Q: What surface does this nanobody cover on its target, a phage head-tail adapter protein from Lachnospiraceae?

Target: MARKKQKSYSDGIAELYRKKDPESNVKSLDDLEYLGFLYYTEKSNRQQDVEFAQQLGTTLSLKIATPDDGNMDSSRNVVIGDTIYAIIYIDRSRAEQELYFYLEEVRKIE

Starting nanobody: QVQLVETGGGLVQAGGSLRLSCAASGNTSGLKYNGWYRQAPGKQRELVAAIDSDGDTEYADSVQGRFTISRDNAKNAVYLQMNSLTPEDTAVYFCNAFSRDRSGSKRVSMYWGQGTQVTVSS

This is the structural model for those sequences.
């Protein structure tokens, strides 16, 4: 049996938010309610990931991996650094006990 | 600027306990997230434990139930209580912190300490 790979998640903090008004555009952090955080590591976008996002009418800006804490709600927003992202898709790997977030940039925080 | 200094590392027998401390100094008002990482020789640095300003915590599977992260906001200090230590816990332990400055910059700044060695003998 192969040795379990250690997970680093050392690229930063991904903050999870929900929209205060699910029908309005997110213009700033004031439109969002903080729910919690996850440490993450950035993953390379594969060509098929980019093509899938385009078929959905979106642009894949960033793909990240996090520990699997059961948060599969793609209606939320993710904030990393100075950037607010919308969630295109969340993929669960039960084997790796990870979540992969596929993110589209909404705006920079200024 | 924020400076982080780890203390409390050392040599301990398997089954023993250590308490690591991370003291923060400088402009600490924006610190919202604190974490402990460790790195053994030849391995990637890995997350051990994290805590946010609401007290929500996260732990690596390998330390769950043995390690406890806590924070004392009055002292600007973060602690890692490590119980039931095994030789596999031998590593340099690093404190980190993230801040979000709403008054001057909306960026998240990440800070790291210098690390403290923990050695667990069998």
């Amino acid at each position: 049996m192969a040795r379990k790979k250690q997970k680093s998640y050392s690229d930063g903090i991904a903050e999870l938010y929900r929209k205060k008004d699910p029908e309005s555009n997110v213009k700033s952090l004031d439109d969002l309610e903080y729910l919690g955080f996850l440490y993450y590591t950035e993953k390379s976008n594969r060509q098929q990931d980019v093509e899938f996002a385009q078929q959905l009418g979106t642009t894949l800006s960033l793909k990240i991996a996090t520990p699997d804490d059961g948060n599969m709600d793609s209606s939320r927003n993710v904030v990393i650094g100075d950037t607010i992202y919308a969630i295109i898709y969340i993929d669960r790997s039960r084997a790796e006990q990870e979540l992969y977030f596929y993110l589209e940039e909404v705006r920079k925080i200024e | 600027q924020v400076q982080l200094v780890e203390t409390g590392g050392g040599l301990v027998q398997a089954g023993g306990s250590l308490r690591l401390s991370c003291a923060a100094s400088g402009n600490t008002s924006g610190l919202k997230y604190n974490g402990w990482y460790r790195q053994a020789p030849g391995k990637q640095r890995e997350l051990v434990a994290a805590i946010d300003s609401d007290g929500d915590t996260e732990y690596a599977d390998s330390v769950q139930g043995r390690f406890t992260i806590s924070r004392d906001n009055a002292k600007n200090a973060v602690y890692l209580q490590m119980n039931s230590l095994t030789p596999e816990d031998t590593a340099v332990y690093f404190c980190n912190a993230f801040s979000r400055d709403r008054s001057g910059s909306k960026r998240v700044s990440m800070y790291w300490g210098q690390g403290t060695q923990v050695t667990v003998s069998s």

A: Mostly a face of beta strands, where the target's Ile13, Tyr34, Phe37 and Tyr39 offer hydrophobic surface beside its charged Glu15. Every structure and outcome here is a computed view of the interface, not a laboratory measurement. Numbering is sequential along each chain, not an antibody scheme.

Q: The starting nanobody is the current lead. Does swapping its glycine 35 to tyrosine, isoleucine 51 to valine and phenylalanine 98 to leucine reduce affinity?

A: Yes, predicted affinity falls. In the lead, CDR3's Phe98 rests on the target's Gly12, Ile13 and Tyr39, while CDR1's Gly35 and CDR2's Ile51 only graze the target. The mutant has no reliable placement. Crowding at 35 or a lost ring at 98 could be responsible.

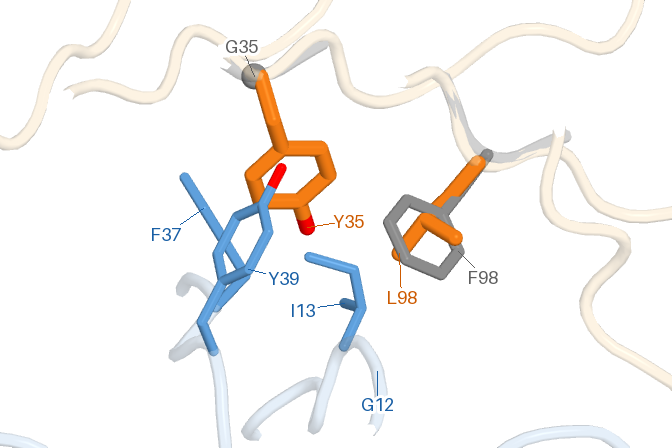
Phenylalanine 98 to leucine and glycine 35 to tyrosine on the earlier pose, with old side chains gray, new ones orange and the target's Gly12, Ile13, Phe37 and Tyr39 blue. Only one of the repeated predictions is pictured each time, with dashes for its possible hydrogen bonds; the text follows the consensus of the predictions, so the two can differ.

Q: What would you expect from glycine 35 to aspartate, aspartate 56 to tyrosine and asparagine 96 to methionine?

A: Probably weaker binding, by the prediction. CDR3's Asn96 hydrogen-bonds to the target's Tyr39, which methionine is poorly equipped to do, and Asp35 may put a charge near that same ring. CDR2's Asp56 merely brushes the target's Phe37. The mutant's pose is uncertain, and no swap can be singled out.

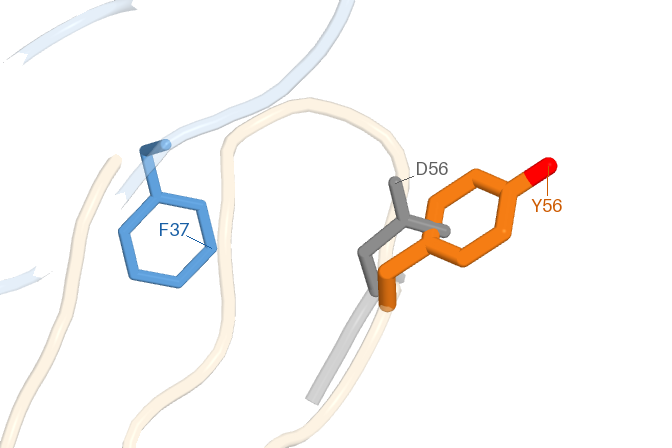
Aspartate 56 to tyrosine on the earlier pose, beside the target's Phe37.

Q: Your verdict on tyrosine 33 to valine, aspartate 56 to asparagine and arginine 102 to tyrosine: help, hindrance or neither?

A: A large predicted help, and this becomes the current lead. In CDR1, Tyr33 lay against the target's Ile13, Glu15, Tyr34 and Phe37, hydrogen-bonding to Glu15. The compact Val33 sits against the target's Ile13, Phe37 and Tyr39. CDR3's Tyr102 now bonds to that glutamate, where arginine had no stable contact. Asn56, whose amide can donate hydrogen bonds, reaches the backbone of the target's Leu35. The three swaps share the credit.

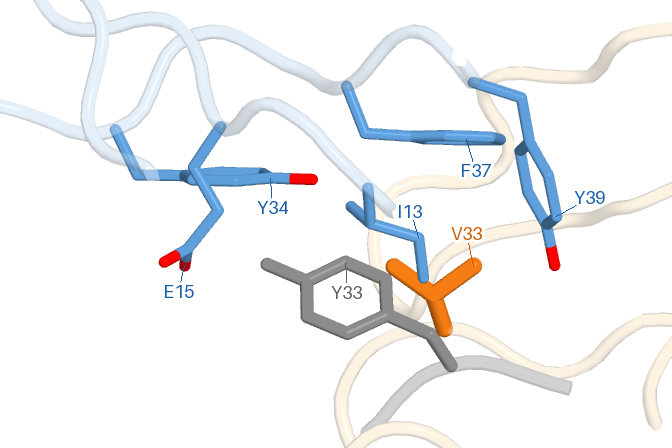
Tyrosine 33 to valine among the target's Ile13, Glu15, Tyr34, Phe37 and Tyr39.

Q: Does glutamate 58 to asparagine, in CDR2, reduce affinity?

A: No, predicted affinity seems steady, and the lead stays. Glu58 lies against the target's Phe37 and Pro67, and the shorter asparagine keeps only Phe37. Neither the charge nor this polar chain's touch on the proline appears essential.

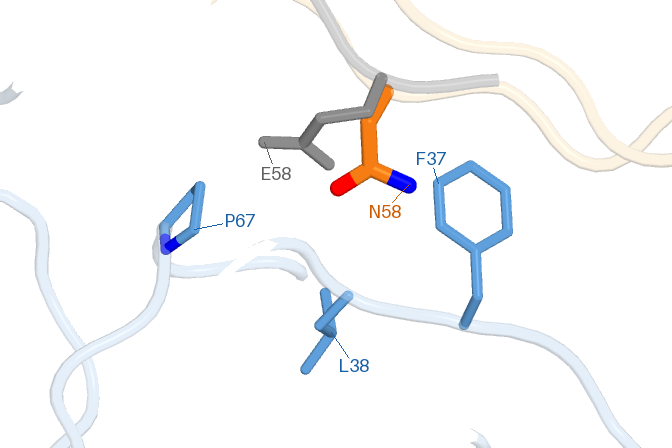
Glutamate 58 to asparagine near the target's Phe37, Leu38 and Pro67.

Q: What should glutamate 58 to proline, arginine 100 to histidine and serine 105 to alanine do?

A: Weaken predicted binding greatly. CDR3's Arg100 forms a salt bridge with the target's Glu15 and a hydrogen bond to its Gly81 backbone. Histidine is shorter and mostly neutral, and proline may distort the backbone at 58. Ser105 hardly meets the target's Glu110. With no dependable pose for the mutant, these remain suspicions.

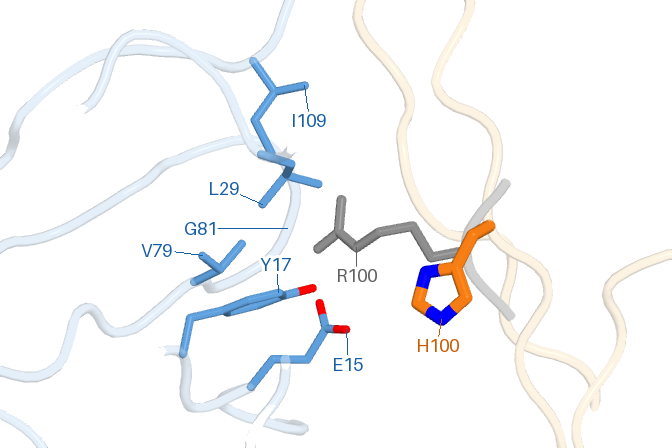
Arginine 100 to histidine on the earlier pose, near the target's Glu15, Tyr17, Val79 and Gly81.

Q: Is lysine 32 to leucine, in CDR1, a help or a hindrance?

A: A large hindrance in the prediction. Lys32 leans on the target's Tyr34, and with leucine the nanobody has no convincing pose. Leucine can also pack on a ring, so that contact doesn't explain the loss.

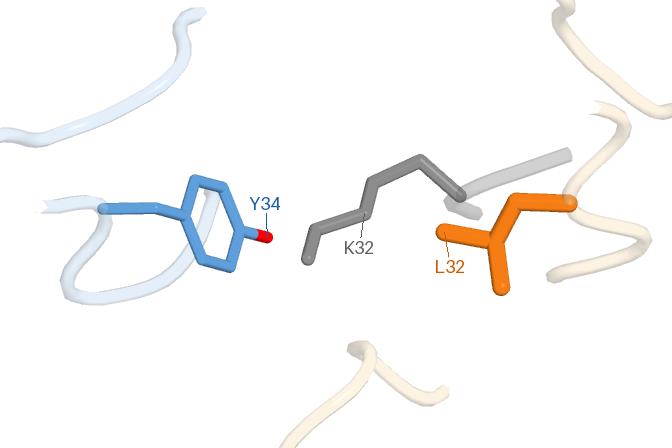
Lysine 32 to leucine on the earlier pose, beside the target's Tyr34.

Q: Does lysine 32 to leucine with phenylalanine 98 to tyrosine and tyrosine 102 to arginine reduce affinity?

A: Yes, predicted affinity drops sharply. Leu32 leaves the target's Tyr34 and just skims its Glu15, which loses its contacts with binder positions 98 and 102. Tyr98 lies on the target's Gly12 and Ile13, hydrogen-bonding to the latter's backbone. Framework contacts appear, but Asn56 loses its bond to the target's Leu35. The new contacts apparently fail to repay the old.

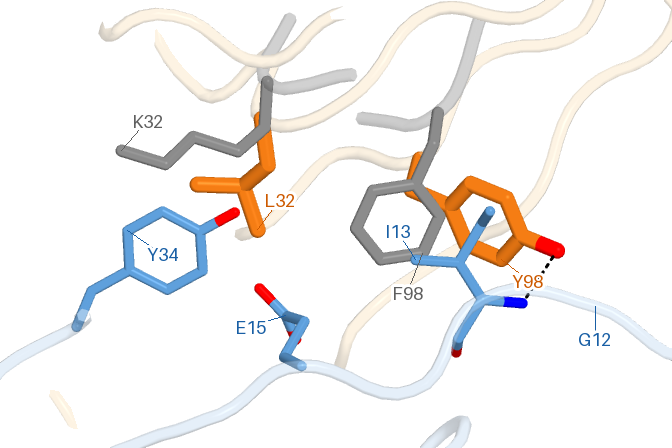
Phenylalanine 98 to tyrosine and lysine 32 to leucine near the target's Gly12, Ile13, Glu15 and Tyr34.

Q: What do you expect from asparagine 56 to arginine?

A: Probably weaker binding in the model. Arginine keeps the hydrogen bond to the target's Leu35 backbone. Elsewhere, the binder's Tyr102 gains a bond to the target's Tyr17, while Asn96 loses its bond to the target's Tyr39. A long, flexible donor may hold this spot less well than a short one.

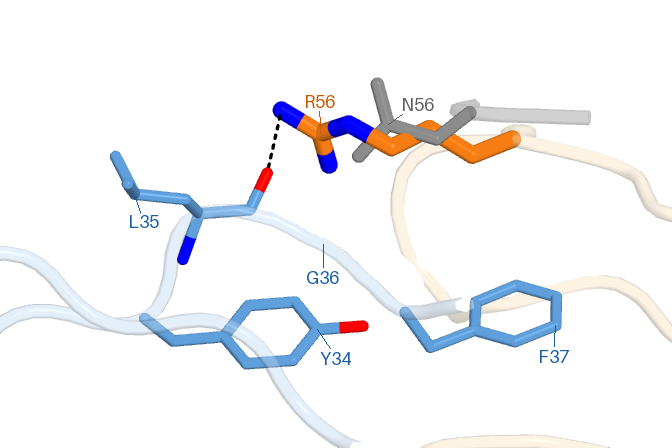
Asparagine 56 to arginine beside the target's Tyr34, Leu35, Gly36 and Phe37.

Q: And your verdict on aspartate 54 to glycine, in CDR2?

A: A predicted hindrance. Asp54 lightly touches the target's Tyr34, and glycine makes no lasting contact, though the binder's Tyr102 picks up the target's Tyr17. So small a lost contact explains little; glycine may also loosen the loop.

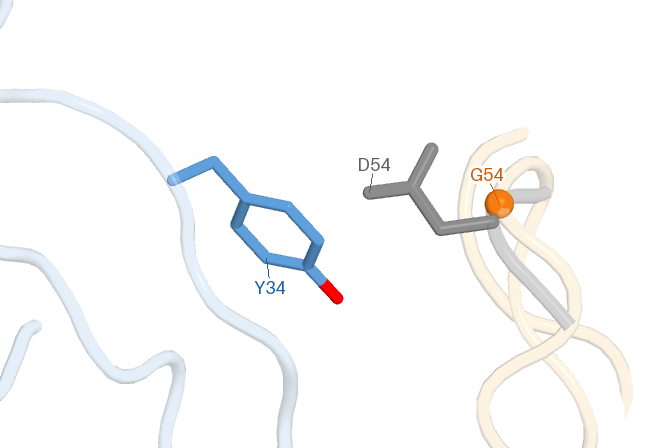
Aspartate 54 to glycine beside the target's Tyr34.

Q: Does aspartate 52 to leucine, also in CDR2, reduce affinity?

A: Yes, predicted affinity falls steeply. Asp52 nestles against the target's Tyr34 and Phe37 and hydrogen-bonds to Tyr34. Leucine cannot make that bond, and the mutant finds no settled pose. Despite its aromatic neighbors, this position seems to need a polar group.

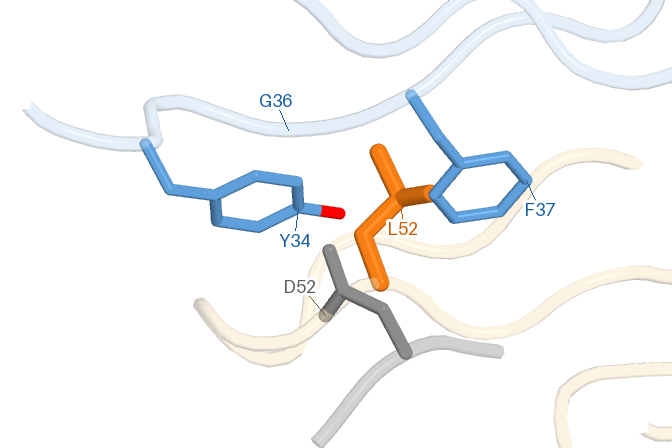
Aspartate 52 to leucine on the earlier pose, near the target's Tyr34, Gly36 and Phe37.

Q: What should asparagine 96 to arginine do to binding?

A: Weaken it greatly, by the prediction. Asn96's hydrogen bond to the target's Tyr39 gives way to an uncertain pose. Arginine is probably too large here, which would also fit the earlier mutant carrying methionine.

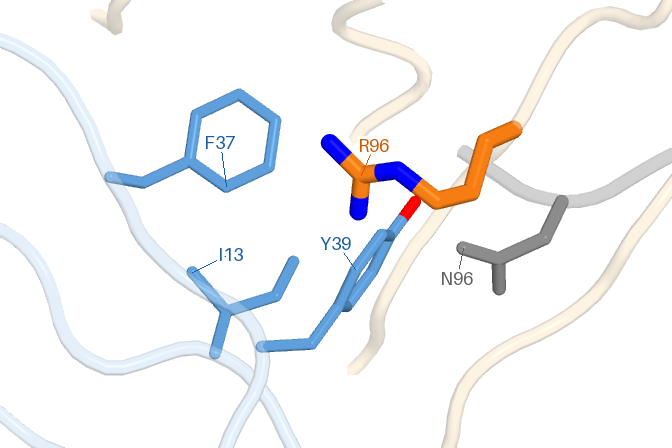
Asparagine 96 to arginine near the target's Ile13, Phe37 and Tyr39.

Q: Lysine 106 to glutamate, in CDR3: help, hindrance or neither?

A: A hindrance, as modelled. Lys106 lies along the target's Leu29 and Ile109 and forms a salt bridge with its Asp30. Glutamate loses all of this, plausibly repelled by the aspartate. The binder's Lys32 now pairs with the target's Glu15, but the hydrogen bonds from Asn96 and Tyr102 disappear.

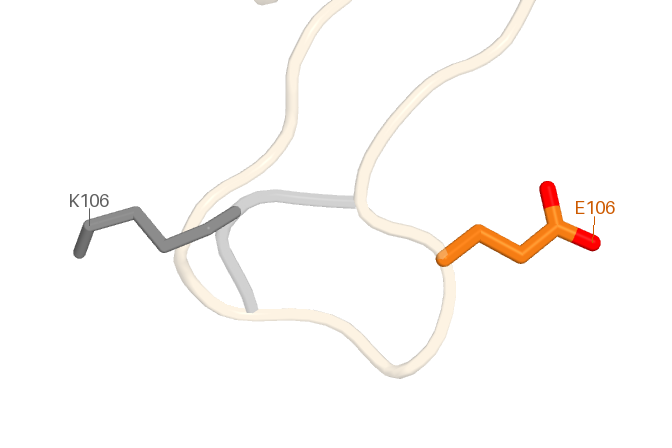
Lysine 106 to glutamate, with the old binder laid onto the new pose and no target residue near enough to draw.

Q: Does valine 33 to threonine with asparagine 56 to aspartate and phenylalanine 98 to tryptophan reduce affinity?

A: Yes, predicted affinity plunges, and the pose is unreliable. Threonine brings a hydroxyl to Val33's hydrophobic site, aspartate lacks Asn56's donor for the target's Leu35 backbone, and tryptophan is bulkier than Phe98 against the target's Ile13 and Glu15. Any of these could contribute.

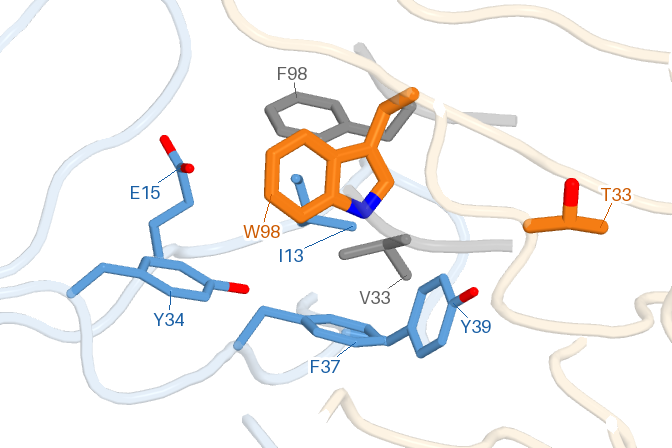
Phenylalanine 98 to tryptophan and valine 33 to threonine near the target's Ile13, Glu15, Tyr34, Phe37 and Tyr39.

Q: What would you expect from phenylalanine 98 to isoleucine alone?

A: Much weaker predicted binding. Phe98 spans the target's Ile13 and Glu15, while isoleucine reaches only Ile13. Hydrophobicity alone seems insufficient. Mutants carrying leucine, tyrosine or tryptophan here also lose ground, albeit with other swaps, suggesting that phenylalanine's particular shape matters.

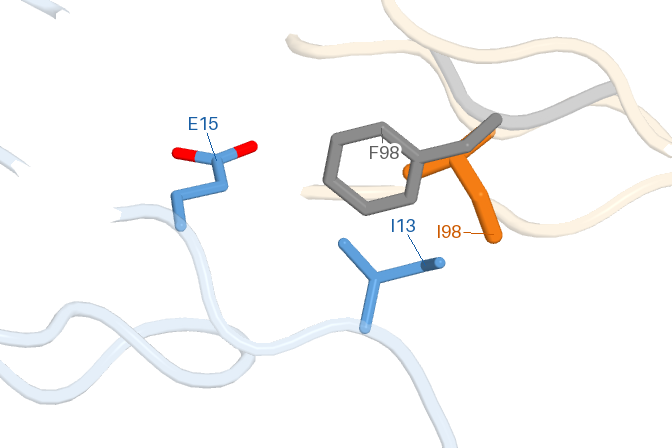
Phenylalanine 98 to isoleucine beside the target's Ile13 and Glu15.

Q: Your verdict on glutamate 58 to phenylalanine, arginine 100 to histidine and lysine 106 to serine?

A: A large predicted hindrance. His100 hydrogen-bonds to the target's Glu15 but loses arginine's salt bridge and its reach to the target's Gly81. Ser106 lets go of the target's Leu29, Asp30 and Ile109. Phe58 keeps the target's Pro67 but not its Phe37. Losing CDR3's charge pairs is a plausible cause, though not an isolated one.

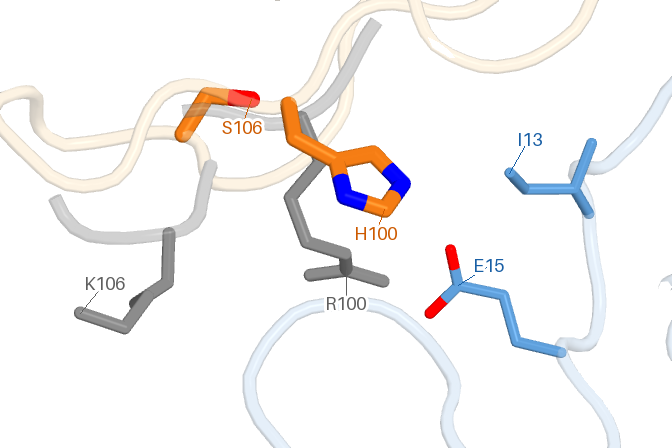
Arginine 100 to histidine and lysine 106 to serine near the target's Ile13 and Glu15, with the old binder laid onto the new pose.

Q: Does lysine 32 to leucine with glutamate 58 to phenylalanine and tyrosine 102 to arginine reduce affinity?

A: No, predicted affinity rises, and this becomes the current lead. Phe58 covers the target's Phe37 and Pro67 as glutamate did, but a ring likely suits them better. Leu32 moves from the target's Tyr34 to its Ile13. Arg102 gives up the bond to the target's Glu15, and Phe98 trades that glutamate for the target's Gly12 and Tyr39. Each swap also appears in a losing mutant, so the combination seems to matter.

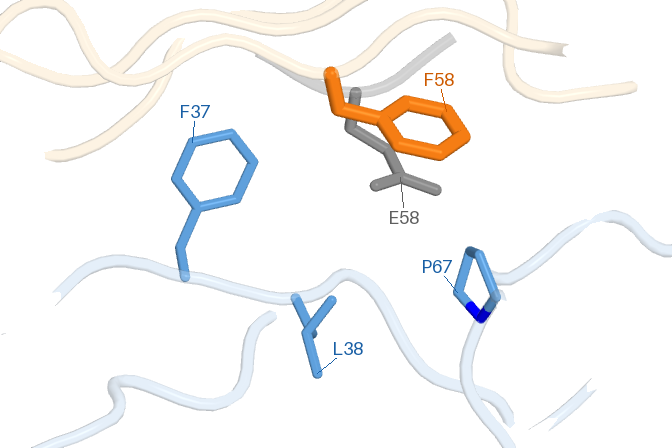
Glutamate 58 to phenylalanine near the target's Phe37, Leu38 and Pro67.

Q: What should aspartate 54 to asparagine do?

A: Probably strengthen binding, the model says, making this the current lead. Like aspartate, Asn54 rests on the target's Tyr34, but it adds a hydrogen bond to the target's Leu35 backbone, presumably through the amide donor that aspartate and glycine side chains lack. The pose shifts: Leu32 reaches the target's Tyr34, Phe58 its Tyr39 and Phe98 its Glu15. Meanwhile, Val33 leaves the target's Tyr39, and the framework's Tyr37 loses its bond to the target's Tyr9 backbone.

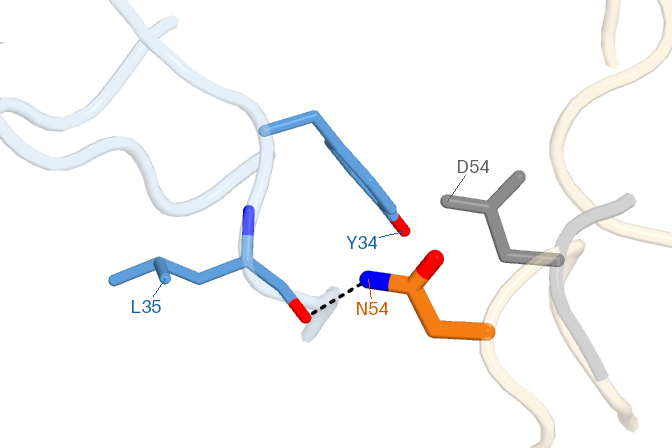
Aspartate 54 to asparagine beside the target's Tyr34 and Leu35.

Q: Which design comes out best overall?

A: That last mutant, predicted with a confident interface to bind far better than the start. It carries Leu32, Val33, Asn54, Asn56 and Phe58, with position 102 back to arginine.

Final nanobody: QVQLVETGGGLVQAGGSLRLSCAASGNTSGLLVNGWYRQAPGKQRELVAAIDSNGNTFYADSVQGRFTISRDNAKNAVYLQMNSLTPEDTAVYFCNAFSRDRSGSKRVSMYWGQGTQVTVSS

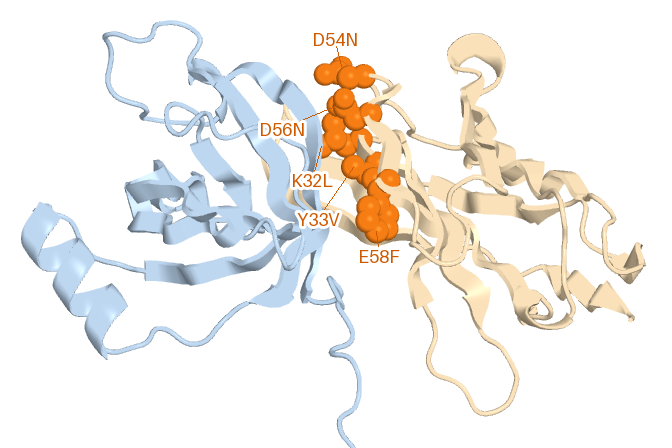
The whole final complex, target pale blue and binder pale orange, with side chains that differ from the start as orange spheres.

Q: So what does this target want from a binder?

A: The predictions favor hydrophobic cover for the target's Ile13, Phe37, Tyr39 and Pro67, supplied by a compact Val33, phenylalanines at 58 and 98, and the binder's original Leu47 and Ala50. Beside that, they favor short polar side chains in CDR2: Asp52 for the target's Tyr34, and Asn54 and Asn56 for its Leu35 backbone. CDR3 does best with long positive side chains, Arg100 for the target's Glu15 and Lys106 for its Asp30.

They disfavor leucine at binder position 52, glycine at 54, arginine at 56 or 96, isoleucine at 98 and a negative charge at 106. Leu32 fares well only alongside Phe58 and Arg102, so a swap is best judged with its companions.